Client: The target is a hotdog fold thioesterase from Flavobacteriia: METLEITYTDVGDNFMTASMPVTSKVHQPDGVLNGGATVALAESLGGAASHVFVDTSKYLVRGVEIAANHLKSVRSGHVHAKAVLLHKGRTLQLWDIKVTDDEGNLISVVKLTNILLPKS

My starting binder is a nanobody: QVQLQESGGGLVQSGGSLRLSCAASRNISRFDFMGWYRQAPGNQRELVASIFGNGVKNYVDSVKGRFTISRDIAENTVYLQMNSLNPEDTAVYYCKGFIQRGFTPTFYWGKGTQVTVSS

This is the structural model for those sequences.
Amino acid sequence: METLEITYTDVGDNFMTASMPVTSKVHQPDGVLNGGATVALAESLGGAASHVFVDTSKYLVRGVEIAANHLKSVRSGHVHAKAVLLHKGRTLQLWDIKVTDDEGNLISVVKLTNILLPKS
Amino acid sequence: QVQLQESGGGLVQSGGSLRLSCAASRNISRFDFMGWYRQAPGNQRELVASIFGNGVKNYVDSVKGRFTISRDIAENTVYLQMNSLNPEDTAVYYCKGFIQRGFTPTFYWGKGTQVTVSS
Repeated sequence: METLEITYTDVGDNFMTASMPVTSKVHQPDGVLNGGATVALAESLGGAASHVFVDTSKYLVRGVEIAANHLKSVRSGHVHAKAVLLHKGRTLQLWDIKVTDDEGNLISVVKLTNILLPKS
Repeated sequence: QVQLQESGGGLVQSGGSLRLSCAASRNISRFDFMGWYRQAPGNQRELVASIFGNGVKNYVDSVKGRFTISRDIAENTVYLQMNSLNPEDTAVYYCKGFIQRGFTPTFYWGKGTQVTVSS
């Protein structure tokens, strides 16, 4: 069993989605979802999305930067992340990742930059 | 380590059908994603069809209505039924999957199977 219990849920032409339960394992001391756990969800999703859409027989995918703004507290239920590809260059990908609660309210916005490194 | 082995490729006339199989060496119920990719000469591998661990299926537009992805958990096998084949479907077809372990997904590729569609 994984500590965060991240589940990948859908994929489309330029997006991928995941969810994560909000339990005591991811709470900060005041009983709300830890922002670091939200960032981990977004990073896992963006990494998986990049690997789904990249020919990994030819390229390694490496994270360069992740930046997050946390907008709303969540105490229970699930959070849902959607990663949308904003830019696909020869060597860089930029993902826009929105995290929502079960009611669809925006709780965090995340930008993830990955680099594509050619395998020899 | 998981091994994926494709089979079922071959030569077929335009309009024909083939069924590809991807046999896994471990229980496929633990895969969060399994997909079929294809690579024509001079191109990169591209996703054709996918199935998530929750059973959701996706297809690229060029194969919708002609190809069907499915899995048999008891046999540890993922299938691609390819109908109404045309010469543009000629490629090496690869099976890919990943398993989430903590924060780092692990990806596995098969060795590929050739599909050739003659006019």

Where does it sit?

Consultant: It covers a target strand around Y8 to V11, a helix spanning A40 to F53, and the loop carrying D55 and T56. Numbering is sequential along each chain, with no antibody scheme. All structures and binding outcomes here are computed, not measured.

Client: Take D32G with F33S, in CDR1. D32 grazes target Y8, and F33 rests against target V52.

Consultant: Predicted binding is reduced, and no reliable pose emerges. Losing the ring that covers target V52 may matter, as may glycine's flexibility. The starting design remains the template, the best so far, on which each variant is built.

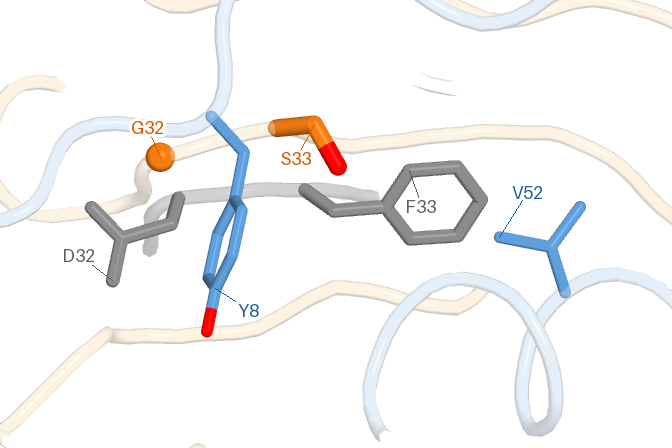
Binder swaps F33S and D32G near target Y8 and V52, with old side chains gray, new ones orange and target residues blue. Each close-up shows one of several predicted models, with close polar atoms joined by dashes; the description keeps to bonds found in a majority of the models.

Client: What about N58Y in CDR2 and P105L in CDR3? N58 touches target V11, and P105 touches target A48.

Consultant: Predicted affinity is much higher, and this becomes the template. Y58 lies against target V11 and G12 and hydrogen-bonds to D13, while L105 keeps the contact with target A48. Framework Q44 and R45 gain packing against target D55 and S57. Tyrosine's reach along the strand plausibly helps, though leucine may contribute too.

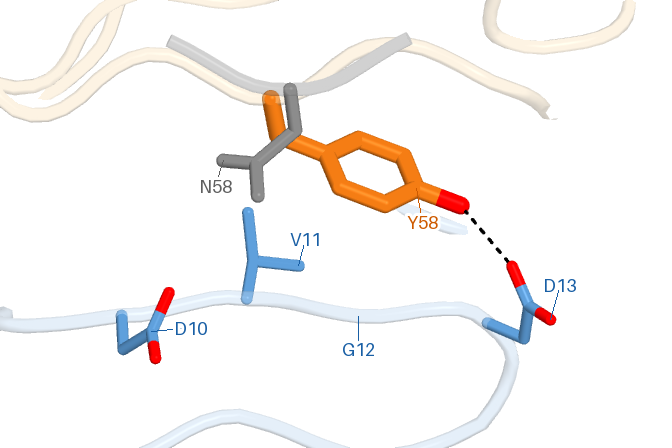
Binder N58Y beside target D10 to D13.

Client: And F52N, Y58V and G102L? F52 covers target Y8 to V11 plus M16, Y58 spans target V11 to D13, and G102 in CDR3 has no regular partner.

Consultant: The predicted effect is strongly negative, with no dependable placement. Removing both CDR2 rings probably leaves the strand poorly covered.

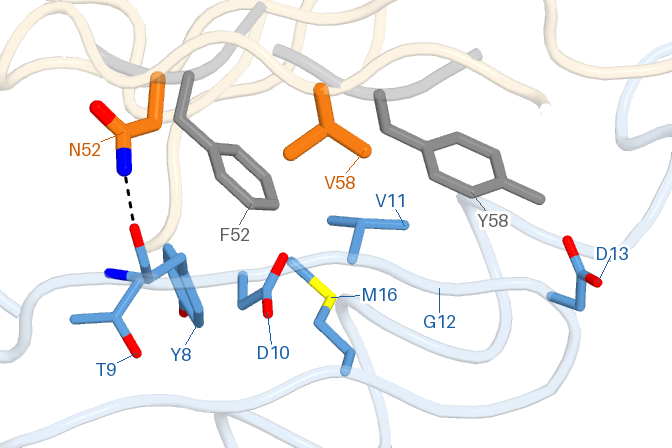
Binder F52N and Y58V along target Y8 to D13 and M16.

Client: Suppose D32N comes with Y58N. D32 brushes target Y8, and Y58 meets target V11 to D13.

Consultant: Predicted binding is sharply reduced, and the pose is uncertain. Returning to asparagine likely sacrifices tyrosine's broad contact, but D32N's share is unknown.

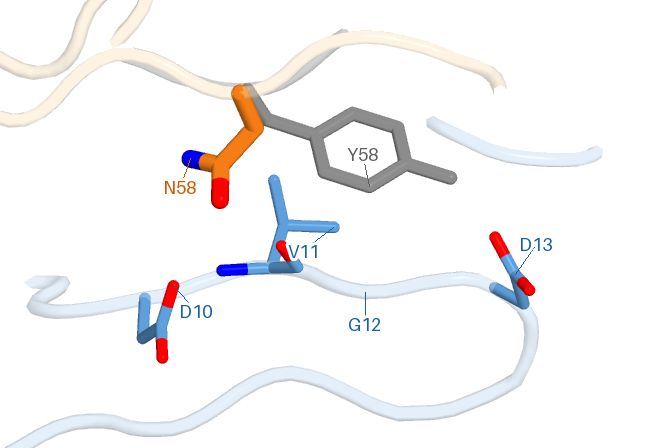
Binder Y58N near target D10 to D13.

Client: How about Y58H and K96R? Y58 hydrogen-bonds to target D13, and K96 in CDR3 to target T56 and the H51 backbone.

Consultant: Predicted affinity is lower. R96 keeps both bonds. H58 still touches target V11 and G12, but bonds to the V11 backbone instead of D13, and binder R45 loses target S57. Histidine's shorter reach or the lost loop contact could be responsible.

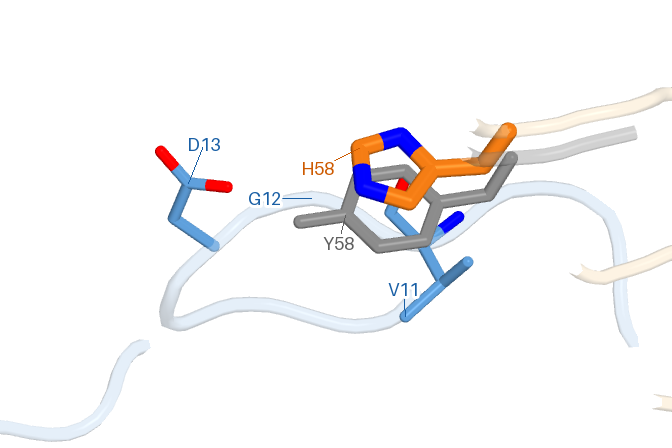
Binder Y58H with target V11, G12 and D13.

Client: What of F52E and G102Q? F52 lies across target Y8 to V11 and M16, while G102 lacks a consistent contact.

Consultant: The pair is predicted to be very harmful and yields no trustworthy pose. Glutamate puts a negative charge where a ring sat beside target D10, so repulsion and lost packing are plausible.

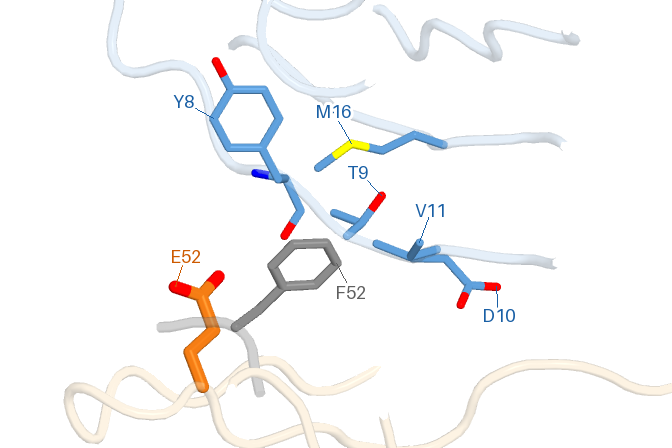
Binder F52E near target Y8 to V11 and M16.

Client: Consider N54Y with K96Q. N54 in CDR2 skims target Y8 and T9, and K96 bonds to target H51 and T56.

Consultant: The predicted effect is negative. Y54 reaches target T7, but Q96 holds neither bond, and binder R45 loses its bond to target S57. The added packing apparently cannot repay those losses.

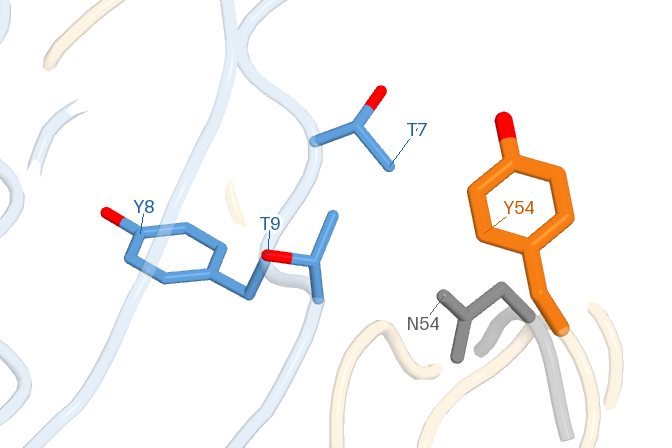
Binder N54Y beside target T7, Y8 and T9.

Client: And Y58I with F98G? Y58 covers target V11 to D13, and F98 in CDR3 sits against target Y8 and A48.

Consultant: This is predicted to destabilize the complex greatly, and the placement is unresolved. F98 bridges strand and helix, so glycine probably leaves a hole, while isoleucine lacks tyrosine's hydroxyl.

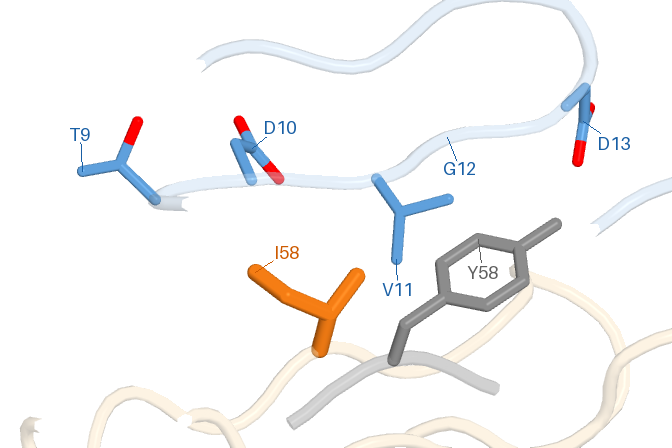
Binder Y58I near target T9 to D13.

Client: What about Y58G and F103L? Y58 has those same strand contacts, and F103 in CDR3 touches target A40.

Consultant: Predicted binding is reduced. G58 only grazes target D10 and V11, and L103 has no lasting contact. Binder L47 picks up target V11 and F53, and binder V60 picks up target D13, perhaps partly replacing the missing ring.

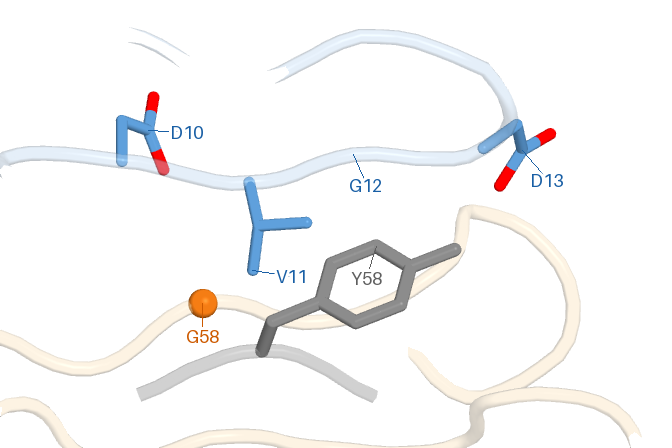
Binder Y58G with target D10 to D13.

Client: Take S50R and N54H in CDR2. S50 lightly touches target V11, as N54 does target Y8 and T9.

Consultant: Predicted affinity is far lower, without a credible pose. Arginine may be too bulky for serine's space, although histidine could also interfere.

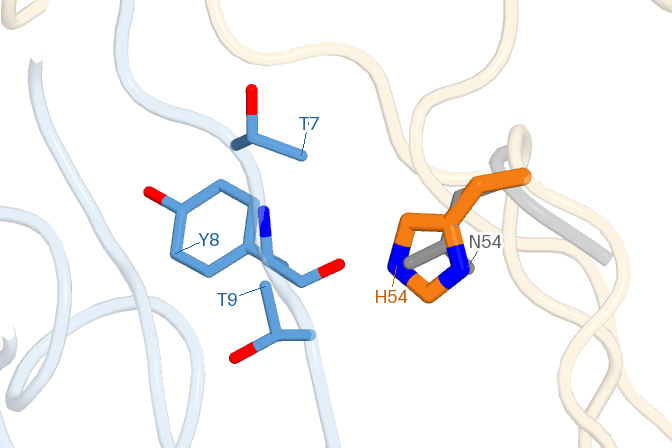
Binder N54H, laid onto the template's pose, near target T7, Y8 and T9.

Client: How do F52K, F103Q and F107N fare? F52 covers the target strand and M16, F103 meets target A40, and F107 in CDR3 meets target H51.

Consultant: Their predicted effect is strongly negative, and no pose is convincing. Trading three rings for polar side chains probably gives up too much hydrophobic contact.

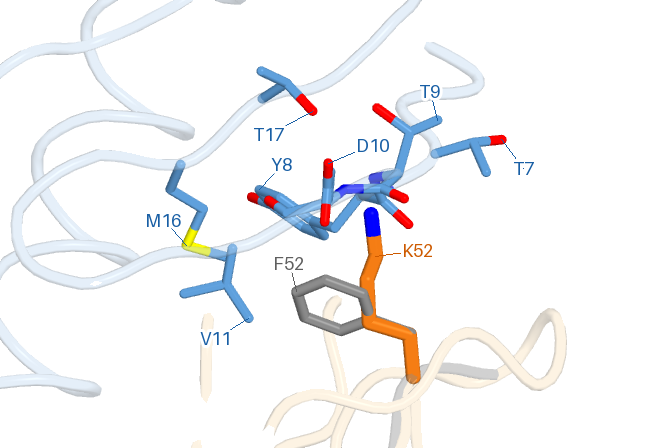
Binder F52K, laid onto the template's pose, near target T7 to V11, M16 and T17.

Client: And S50G with F103L? S50 skims target V11, and F103 leans on target A40.

Consultant: Predicted binding is essentially unchanged, so the template stays. G50 makes no regular contact, but L103 reaches target A40 this time. Binder L47 gains target F53, while binder F52 loses target T9. The ring at 103 seems dispensable here.

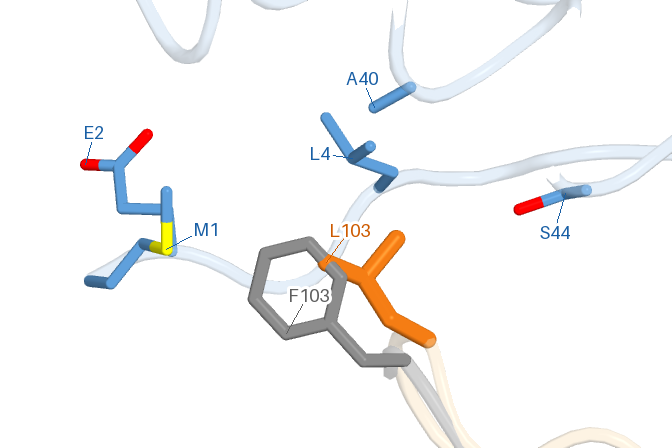
Binder F103L among target M1, E2, L4, A40 and S44.

Client: Suppose Y58D joins F103W. Y58 spans target V11 to D13, and F103 contacts target A40.

Consultant: That is predicted to be very harmful, leaving the pose in doubt. Aspartate may be repelled by target D10 and D13, and tryptophan might crowd the helix.

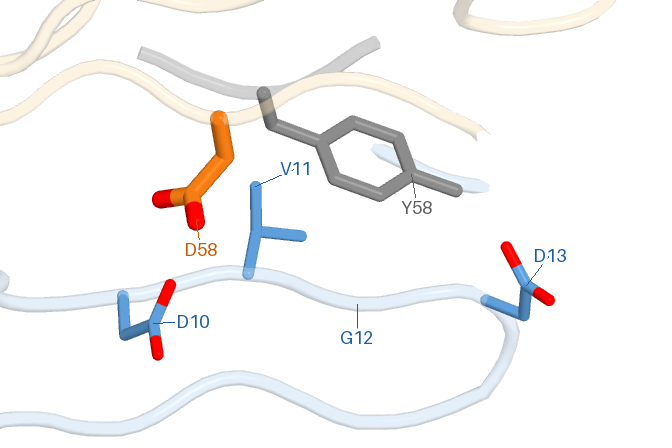
Binder Y58D beside target D10 to D13.

Client: What about F98V and G102V? F98 touches target Y8 and A48, and G102 has no settled partner.

Consultant: Predicted affinity is much lower, with no reliable arrangement. Valine may be too short to bridge strand and helix at 98, or may restrict the loop at 102.

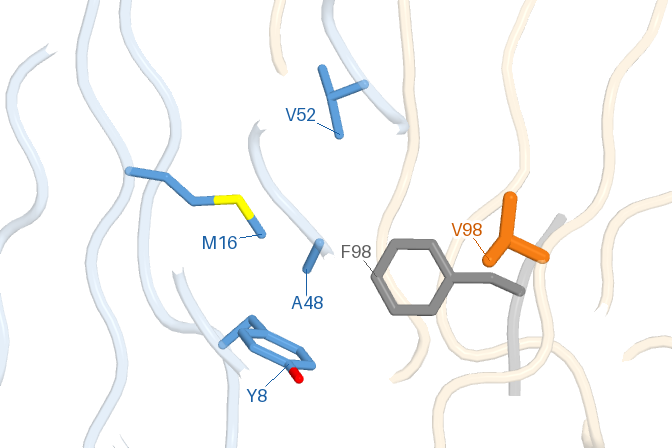
Binder F98V among target Y8, M16, A48 and V52.

Client: And Q100E with G102N, in CDR3? Q100 hydrogen-bonds to target Y8, while G102 makes no consistent contact.

Consultant: Predicted binding is improved, and both swaps enter the template. E100 lies against target I6 and Y8, and N102 brushes target T3 and L4. Binder D32 and V56 settle against target Y8 and D10, respectively. A closer overall fit may explain it, but neither swap is isolated.

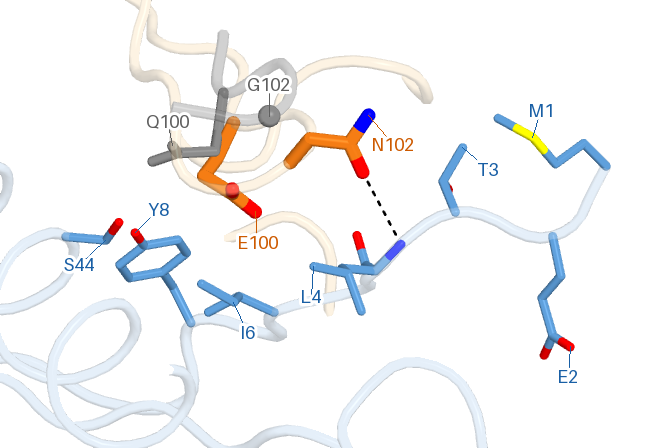
Binder Q100E and G102N near target M1 to L4, I6, Y8 and S44.

Client: Consider F52L and T106N. F52 covers target Y8 to V11 and M16, and T106 in CDR3 has no regular contact.

Consultant: The pair is predicted to stabilize the complex and is carried forward. L52 keeps the strand contacts but not target M16, which binder F98 now reaches. Binder E100 bonds to target Y8, and binder L105 gains target G47. N106 stays unengaged. Leucine apparently supplies enough hydrophobic surface without a ring.

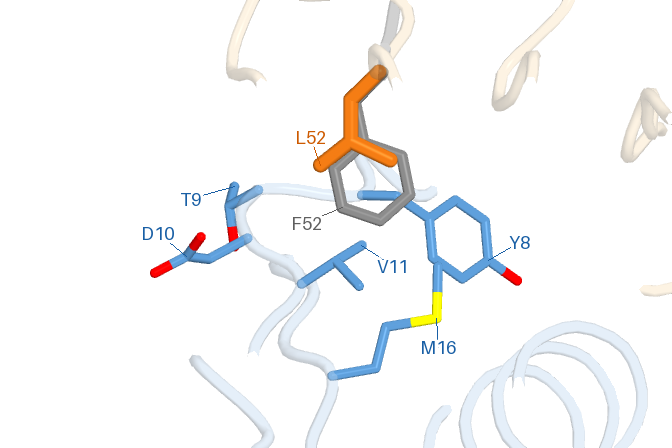
Binder F52L with target Y8 to V11 and M16.

Client: What of D32N, T104I and F107S? D32 rests on target Y8, T104 in CDR3 lacks a stable contact, and F107 touches target H51.

Consultant: The predicted effect is positive, making this the template. N32 keeps target Y8, I104 remains unengaged, and S107 only skims target H51 and T56. Binder F98 and L105 now cover H51, and F98 trades target M16 for target V52. Binder Y37 and E100 lose packing against target V52 and Y8, respectively. A smaller residue at 107 may let its neighbors close onto the helix, though the three swaps cannot be separated.

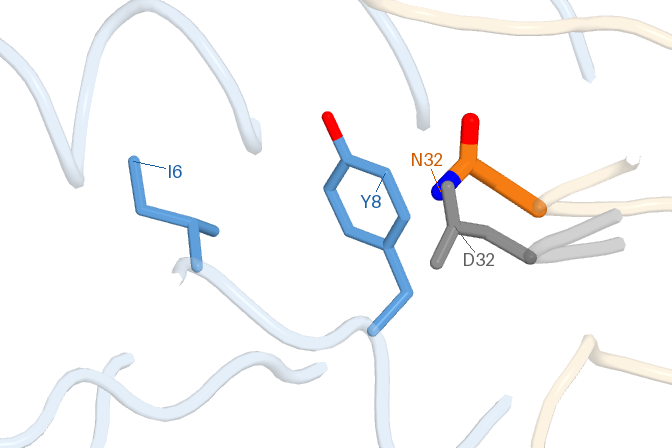
Binder D32N beside target I6 and Y8.

Client: And L52V with F98T? L52 spans target Y8 to V11, and F98 touches target Y8, A48, H51 and V52.

Consultant: Predicted binding is greatly reduced. The new valine reaches only target Y8, and T98 has no steady partner. Binder Q44 and R45 lose contacts with the target loop. Binder Y58 bonds to target D13 and binder L105 gains target G47, but binder D61 approaches the like-charged D13. Both shorter side chains probably underfill the interface.

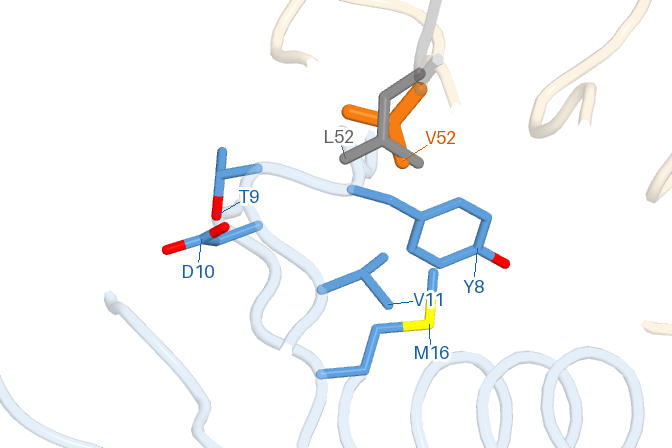
Binder L52V near target Y8 to V11 and M16.

Client: Which design is best overall?

Consultant: The one carrying D32N, F52L, N58Y, Q100E, G102N, T104I, P105L, T106N and F107S. Its modelled interface is confident, and its predicted affinity is much higher than at the start: QVQLQESGGGLVQSGGSLRLSCAASRNISRFNFMGWYRQAPGNQRELVASILGNGVKYYVDSVKGRFTISRDIAENTVYLQMNSLNPEDTAVYYCKGFIERNFILNSYWGKGTQVTVSS

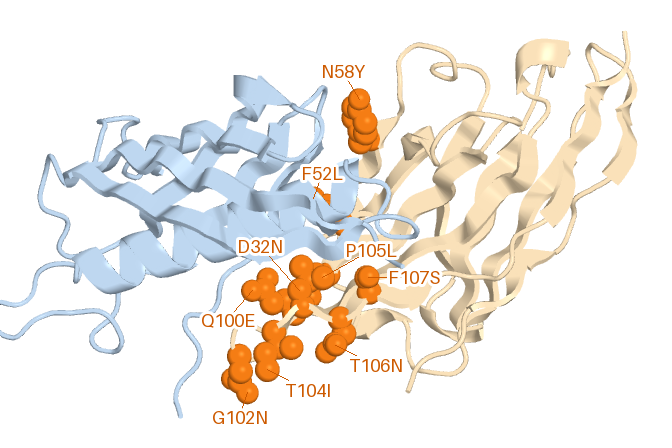
The final complex, with the target pale blue, the binder pale orange and side chains that differ from the start as orange spheres.

Client: So what does this target want from a binder?

Consultant: The predictions favor broad coverage of its strand, with leucine or phenylalanine at binder position 52 and tyrosine at 58. Against the helix they favor hydrophobic side chains: binder F98, which also reaches target Y8, supported by F33 and L105. They also favor keeping the hydrogen bonds that binder Y37, R45, K96 and W109 make to the helix end and loop, and those from binder E100 to target Y8 and S44. Rings at binder 103 and 107 appear optional.

Because the swaps come in groups, these preferences are inferences. The predictions argue against polar or charged residues at binder 52, replacing Y58, shrinking F98, and adding negative charge beside target D10 and D13.